Side-chain swaps in a minibinder against a Vogesella DUF2218 protein

The target was a DUF2218 domain-containing protein from Vogesella.

Target sequence: MIHYHALVATPHAGTYLFKLCKHFARKVPVEFDAQRGQVCFPYGNCVLESDAAGLRLRSSGESLAQVQQVMAVLDSHLALITRQAPLQIVWQPD

Starting binder sequence: SEELEDSEFELSPRRQRDASALWDLVFRWIAMGKAATFMRRTAEYFARHGGRLEVAGLERYLNQ

Modelled complex:
Amino acid sequence: MIHYHALVATPHAGTYLFKLCKHFARKVPVEFDAQRGQVCFPYGNCVLESDAAGLRLRSSGESLAQVQQVMAVLDSHLALITRQAPLQIVWQPD
Amino acid sequence: SEELEDSEFELSPRRQRDASALWDLVFRWIAMGKAATFMRRTAEYFARHGGRLEVAGLERYLNQ
């Protein structure tokens, strides 16, 4: 398993987590509440967590190509839903 | 604010349609094996449009 993570500093982490998870749940299996979500993509997984520091993201897949597919979905969709200027995700390998 | 009448925890119907269109777009690029290219080009589009993502504009940009 290859893991990447990011912290997106925002006071709106809970709102973004909920909006993302609710949208993704229409497409793939998702379990979530106000503070944590898990999204099961065909090619990997993403865990989202909301706290005072912001929105924490952990993406995983069996290959770099797979985790990049997960990250591409997260990058594009967070950019779509952010309220004013889109937040850029800076992914770091574990 | 620019969320086009989103509620506190739900996208508006219009924004939900945009999110579905984006889902289909990114999946097409994933199916081509071009997820890394999609990430890079989306970041370029993002920087050029003041950090905003417009799905139709992104699709045109990707197809240049």
């Amino acid at each position: 398993m290859i893991h990447y993570h990011a912290l997106v500093a925002t006071p709106h982490a809970g709102t973004y987590l909920f909006k993302l998870c609710k949208h993704f749940a229409r497409k793939v299996p998702v379990e979530f509440d106000a503070q944590r979500g898990q999204v099961c993509f065909p090619y990997g997984n993403c865990v989202l967590e909301s706290d005072a520091a912001g929105l924490r993201l952990r993406s995983s897949g069996e290959s770099l190509a797979q985790v990049q597919q997960v990250m591409a979905v997260l990058d594009s969709h967070l950019a779509l839903i952010t309220r004013q200027a889109p937040l850029q995700i800076v992914w770091q390998p574990d | 604010s620019e969320e086009l009448e989103d509620s506190e925890f739900e996208l508006s119907p219009r924004r939900q349609r945009d999110a579905s269109a984006l889902w289909d777009l990114v999946f097409r690029w994933i199916a081509m094996g071009k997820a890394a290219t999609f990430m890079r080009r989306t970041a370029e589009y993002f920087a050029r449009h003041g950090g905003r993502l417009e799905v139709a504009g992104l699709e045109r940009y990707l197809n240049q």

Every structure and every effect on binding described here was predicted by computation, and none was measured.

The first design put serine in place of Ala19, in the binder's first helix, and ranked far lower than the starting sequence. The alanine had rested against target His23, with its backbone hydrogen bonded to that residue and to target His77. With serine, the binder could not be placed reliably, so there were no new contacts to compare. One inference was that a hydroxyl group, which is costly to strip of water, suited this spot poorly. The starting sequence remained the template, meaning the best design so far and the one on which the next swap was made.

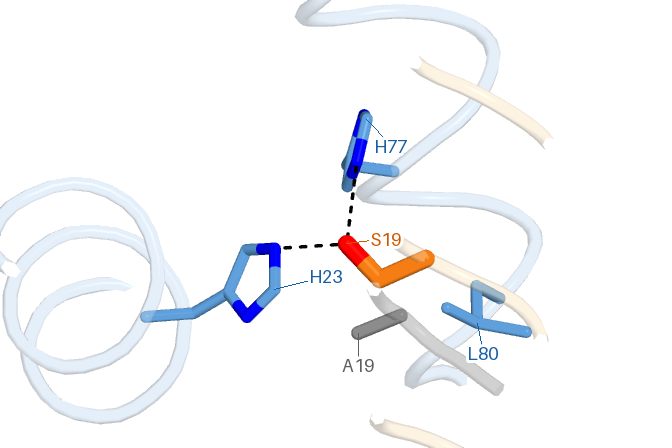
Serine in place of binder Ala19, with the old side chain in gray, the new one in orange, and target His23, His77 and Leu80 in blue. Only one of the repeated predictions is pictured each time, with dashes for its possible hydrogen bonds; the text counts only contacts that most of the models share.

Tyrosine in place of Leu53, in a binder loop, left predicted binding essentially unchanged. Both side chains lay against target Leu80, which suggested that the ring could supply the same nonpolar contact without adding anything useful. The template kept its leucine.

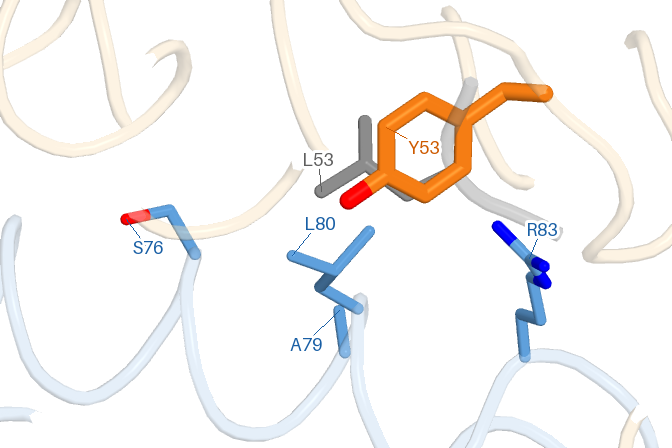
Tyrosine in place of binder Leu53, with the old binder laid onto the new pose, beside target Ser76, Ala79, Leu80 and Arg83.

With tyrosine in place of Met39, in the binder's second helix, the design came out far behind in the prediction. The tyrosine touched target Met71 and Ala72, as the methionine had. Elsewhere, binder Phe38 gained a contact with target Ala72, while binder Val26 lost its contact with target Val73. A rigid ring may have been harder to accommodate than a flexible chain, disturbing the packing around it. The swap was dropped.

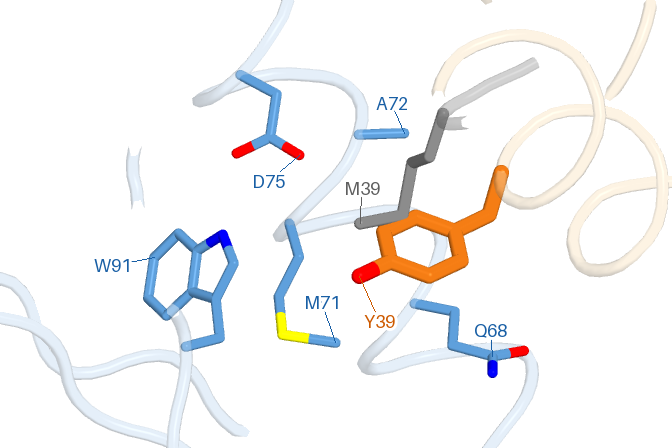
Tyrosine in place of binder Met39, shown with target Gln68, Met71, Ala72, Asp75 and Trp91.

Aspartate in place of Ser20, in the first helix, improved predicted binding. The serine had made a hydrogen bond to target Lys27, whereas the aspartate formed salt bridges with both Arg26 and Lys27 of the target. Nearby, binder Gln16 moved its hydrogen bond from target Arg26 to His23, binder Arg15 came against target Arg83, and the backbone of binder Ala19 lost its bond to target His77. The likeliest source of the gain was the negative charge set between adjacent positive side chains. This design became the template.

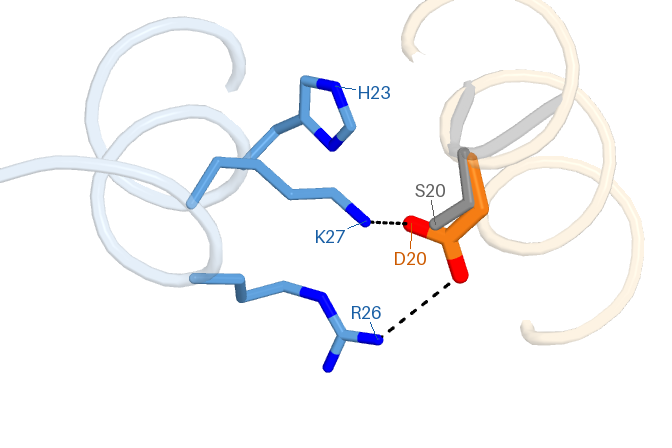
Aspartate in place of binder Ser20, shown with target His23, Arg26 and Lys27.

A design with tryptophan in place of Gln16, one turn earlier in the same helix, ranked far lower than the new template. The glutamine had hydrogen bonded to target His23 and leaned on target Arg26. The tryptophan spread across target Lys22, His23 and Arg26 but made no hydrogen bond. A bulky, rigid ring was perhaps a poor match for this polar, charged patch, even though it reached more of it. Gln16 was retained.

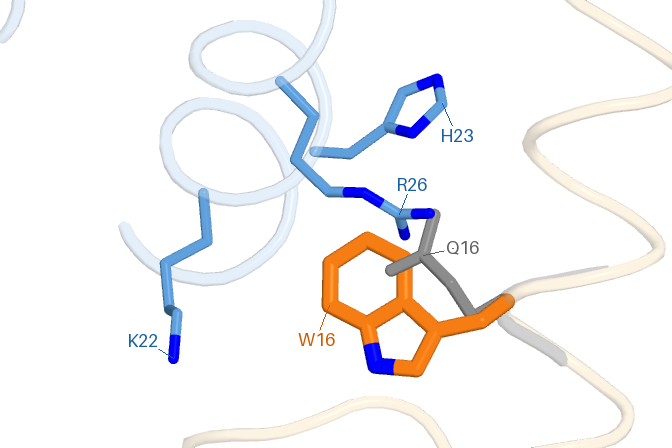
Tryptophan in place of binder Gln16, beside target Lys22, His23 and Arg26.

Threonine in place of binder Ala19 reduced predicted binding. Where the template's alanine simply touched target His23, the threonine also hydrogen bonded to it and reached target Leu80, and binder Arg15 gained a contact with target Ile81. These added contacts did not account for the loss. Taken with the serine result, it suggested that a hydroxyl here cost more than a hydrogen bond could repay. The template stayed as it was.

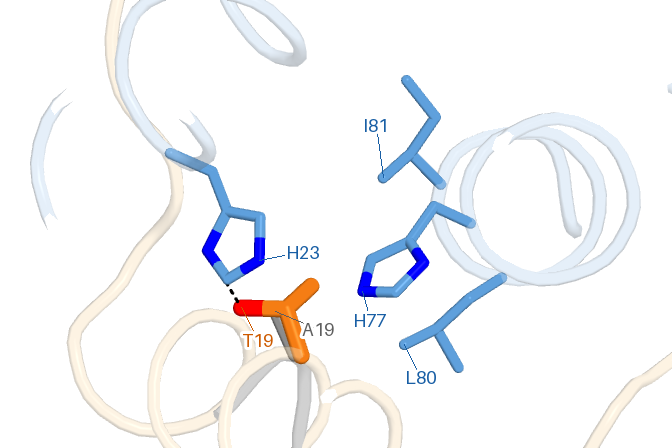
Threonine in place of binder Ala19, shown with target His23, His77, Leu80 and Ile81.

Phenylalanine in place of the same Ala19 came out about level with the template. The ring kept the alanine's contact with target His23 and extended to target His77, Leu80 and Ile81, while binder Asp18 lost touch with that leucine. Because so large a group was tolerated, polarity seemed a better explanation than size for the serine and threonine results. The extra packing brought no net advantage, and alanine was kept.

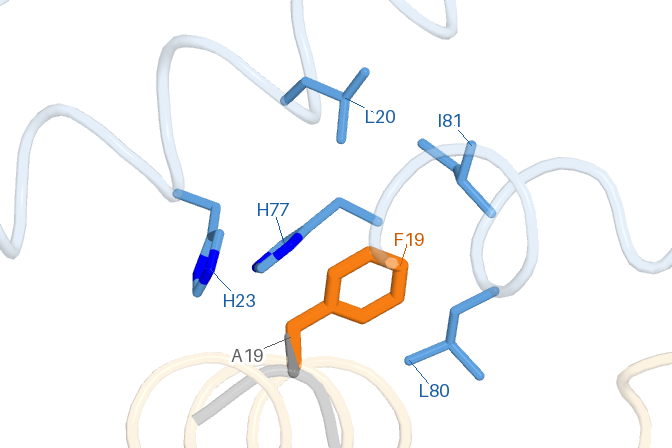
Phenylalanine in place of binder Ala19, shown with target Leu20, His23, His77, Leu80 and Ile81.

Predicted binding was greatly reduced by phenylalanine in place of Gly51, in the loop after the binder's second helix. The glycine had only grazed target Arg83 and Pro86, and the variant gave no dependable model of the complex. Glycine allows backbone turns that other residues resist, so the swap may have distorted the loop, or the ring may simply have lacked room. It was not carried forward.

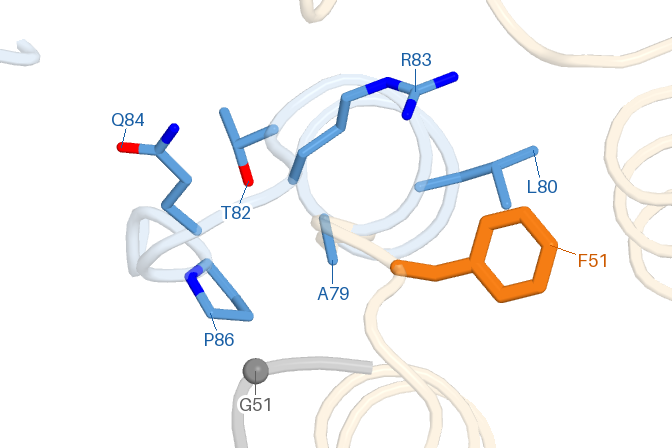
Phenylalanine in place of binder Gly51, with the variant laid onto the earlier design's pose, beside target Ala79, Leu80, Thr82, Arg83, Gln84 and Pro86.

Tyrosine in place of Leu22, in the binder's first helix, fell far behind in the prediction. The leucine had nestled against target Ser76, His77 and Leu80, but with tyrosine the binder's position became uncertain. A longer side chain with a flat ring probably did not fit the space that leucine filled. The template was unaltered.

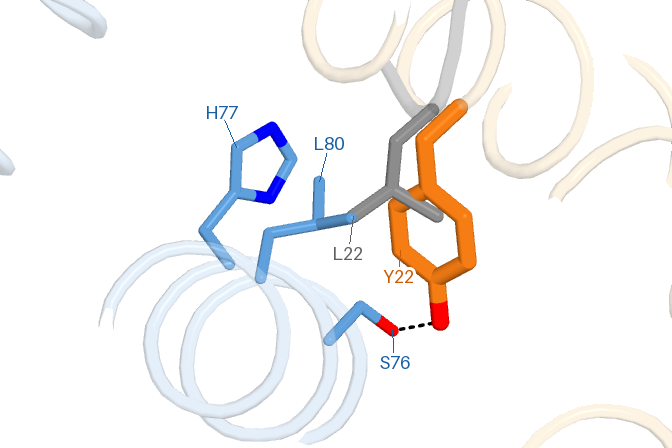
Tyrosine in place of binder Leu22, shown with target Ser76, His77 and Leu80.

The design carrying leucine in place of binder Met39 ranked about the same as the template. Leucine preserved the contacts with target Met71 and Ala72 and added target Gln68 and Asp75, and binder Ala35 also came against that glutamine. Set beside the tyrosine result, this implied that the position accepted an aliphatic side chain of about methionine's size more readily than a large ring. Methionine stayed.

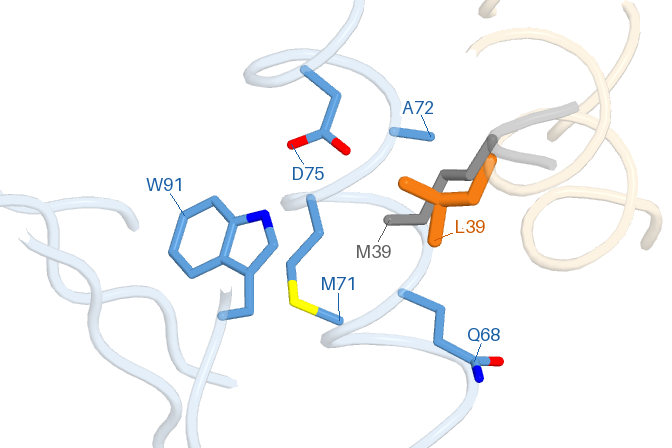
Leucine in place of binder Met39, beside target Gln68, Met71, Ala72, Asp75 and Trp91.

Tryptophan in place of Phe46, in the second helix, made no clear difference to predicted binding. The phenylalanine had lain against target Ala79 and Pro86, whereas the tryptophan lay against Pro86 and Leu87, and binder Arg15 drew away from target Arg83. One nonpolar contact appeared to have been traded for another of similar worth, and the swap was not adopted.

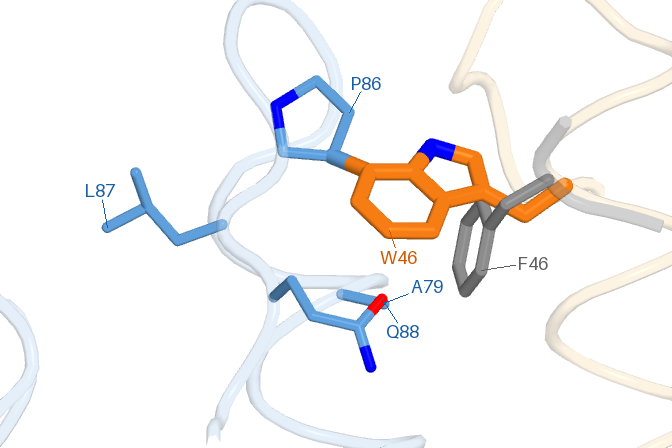
Tryptophan in place of binder Phe46, shown with target Ala79, Pro86, Leu87 and Gln88.

With phenylalanine in place of binder Leu22, the design ranked far lower. As with tyrosine, no trustworthy arrangement emerged to replace the leucine's packing against target Ser76, His77 and Leu80. Phenylalanine lacks tyrosine's hydroxyl, so the shared difficulty was probably the size and shape of the aromatic ring. Leucine was again retained.

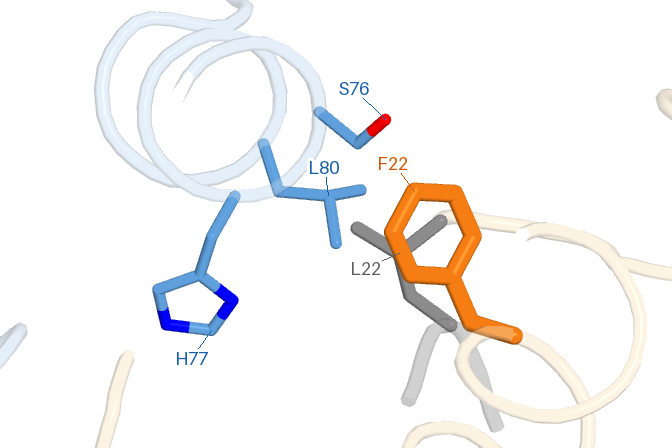
Phenylalanine in place of binder Leu22, beside target Ser76, His77 and Leu80.

Arginine in place of binder Phe46 came out ahead in the prediction. It kept the contact with target Ala79, gave up that with Pro86, and hydrogen bonded to the backbone of target Leu87. Elsewhere, binder Glu3 settled against target Arg83 in a salt bridge, and binder Leu53 lost contact with target Leu80. Arginine pairs a nonpolar stem with a tip that donates hydrogen bonds, which may have suited a site offering both a small nonpolar side chain and accessible backbone. The new salt bridge could also have contributed. This design, which still carried Asp20, became the template.

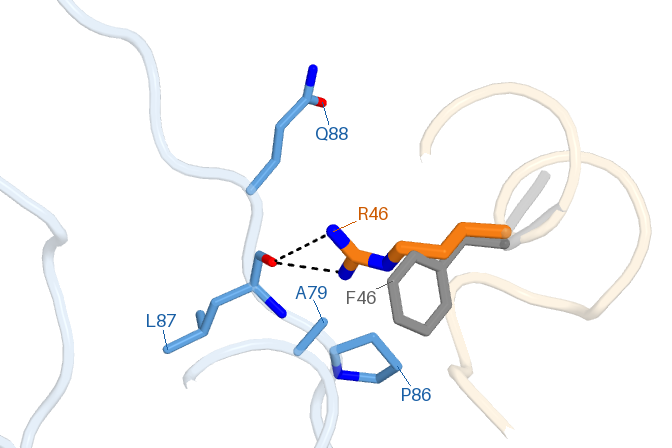
Arginine in place of binder Phe46, shown with target Ala79, Pro86, Leu87 and Gln88.

Glutamate in place of Phe9, in the loop before the binder's first helix, left predicted binding about where it was. Like the phenylalanine, the glutamate rested on target Phe18. Binder Glu8 gained a hydrogen bond to target Thr15, while the salt bridge from binder Glu3 to target Arg83 disappeared. Either these changes offset each other or the pairing of aromatic rings had counted for little. The template kept Phe9.

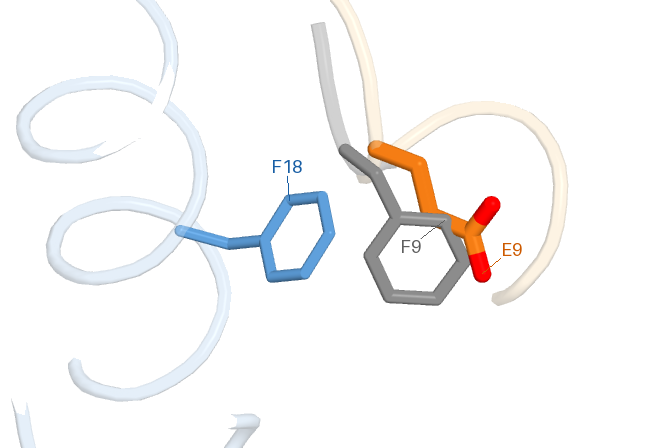
Glutamate in place of binder Phe9, beside target Phe18.

A design with arginine in place of binder Gln16 ranked alongside the template. The arginine still leaned on target Arg26, but it lacked the glutamine's hydrogen bond to target His23 and brought like charges close together. Binder Glu3 also parted from target Arg83. The contacts did not explain why these changes cost so little, although a flexible polar chain may have adapted where tryptophan could not. Glutamine remained.

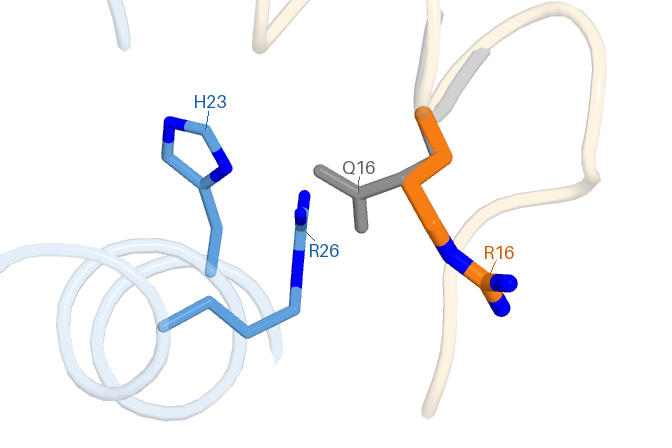
Arginine in place of binder Gln16, shown with target His23 and Arg26.

Proline in place of binder Asp20 sharply reduced predicted binding. The salt bridges to target Arg26 and Lys27 vanished, the proline found no lasting partner, and the binder moved on the target. Binder Glu3 lost its hold on target Arg83 and binder Glu10 no longer packed against target Lys22, though binder Phe9 gained a contact with target Lys19. Proline removed the charge and also tends to disrupt helices, and either effect could have been responsible. The swap was discarded.

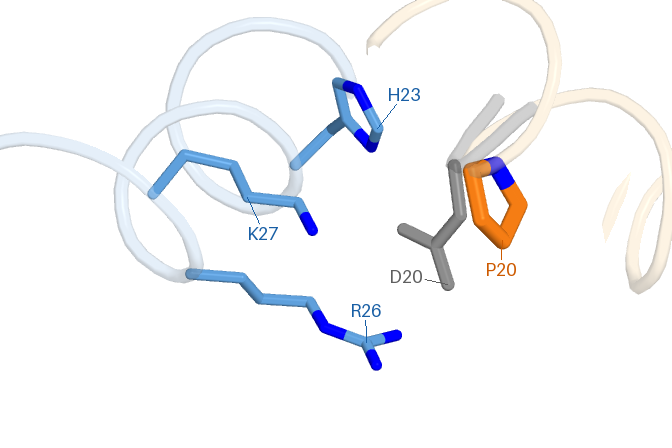
Proline in place of binder Asp20, beside target His23, Arg26 and Lys27.

The best design overall therefore carried aspartate in place of Ser20 and arginine in place of Phe46. It ranked far higher than the starting sequence, and its interface was predicted with confidence.

Final binder sequence: SEELEDSEFELSPRRQRDADALWDLVFRWIAMGKAATFMRRTAEYRARHGGRLEVAGLERYLNQ

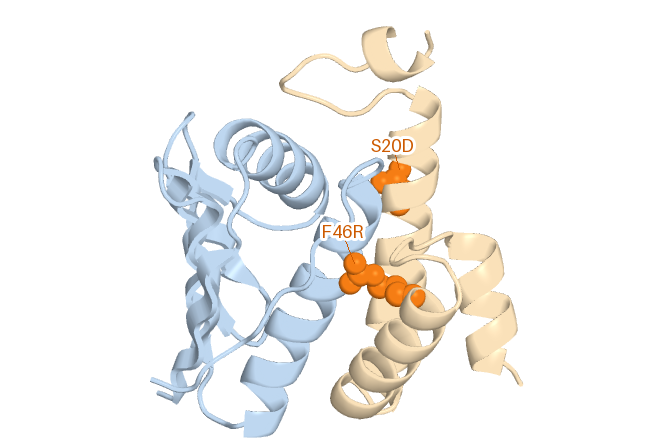
The whole final complex, with the target in pale blue, the binder in pale orange, and the changed side chains, Asp20 and Arg46, as orange spheres.

Taken together, the predictions favored a nonpolar core flanked by well-matched polar groups. In the modelled core, binder Leu22 met target Ser76, His77 and Leu80, and binder Trp23 lay among target Phe24, Lys27, Val28, Phe41, Val73 and His77. Binder Val26, Phe27, Ile30, Phe38 and Met39 extended this surface. Of these core positions only 22 and 39 were varied, with leucine preferred at the former and methionine or leucine at the latter. Around the core, the predictions favored an acidic side chain at binder position 20, facing target Arg26 and Lys27, and arginine at position 46, reaching the backbone of target Leu87. Binder position 19 did best with a nonpolar residue, small or large, and position 16 with a flexible polar one, while positions 9 and 53 each tolerated the alternative tried. The predictions weighed against aromatic rings at binder position 22, tyrosine at 39, tryptophan at 16, hydroxyl groups at 19, proline at 20 and phenylalanine in place of the loop glycine at 51.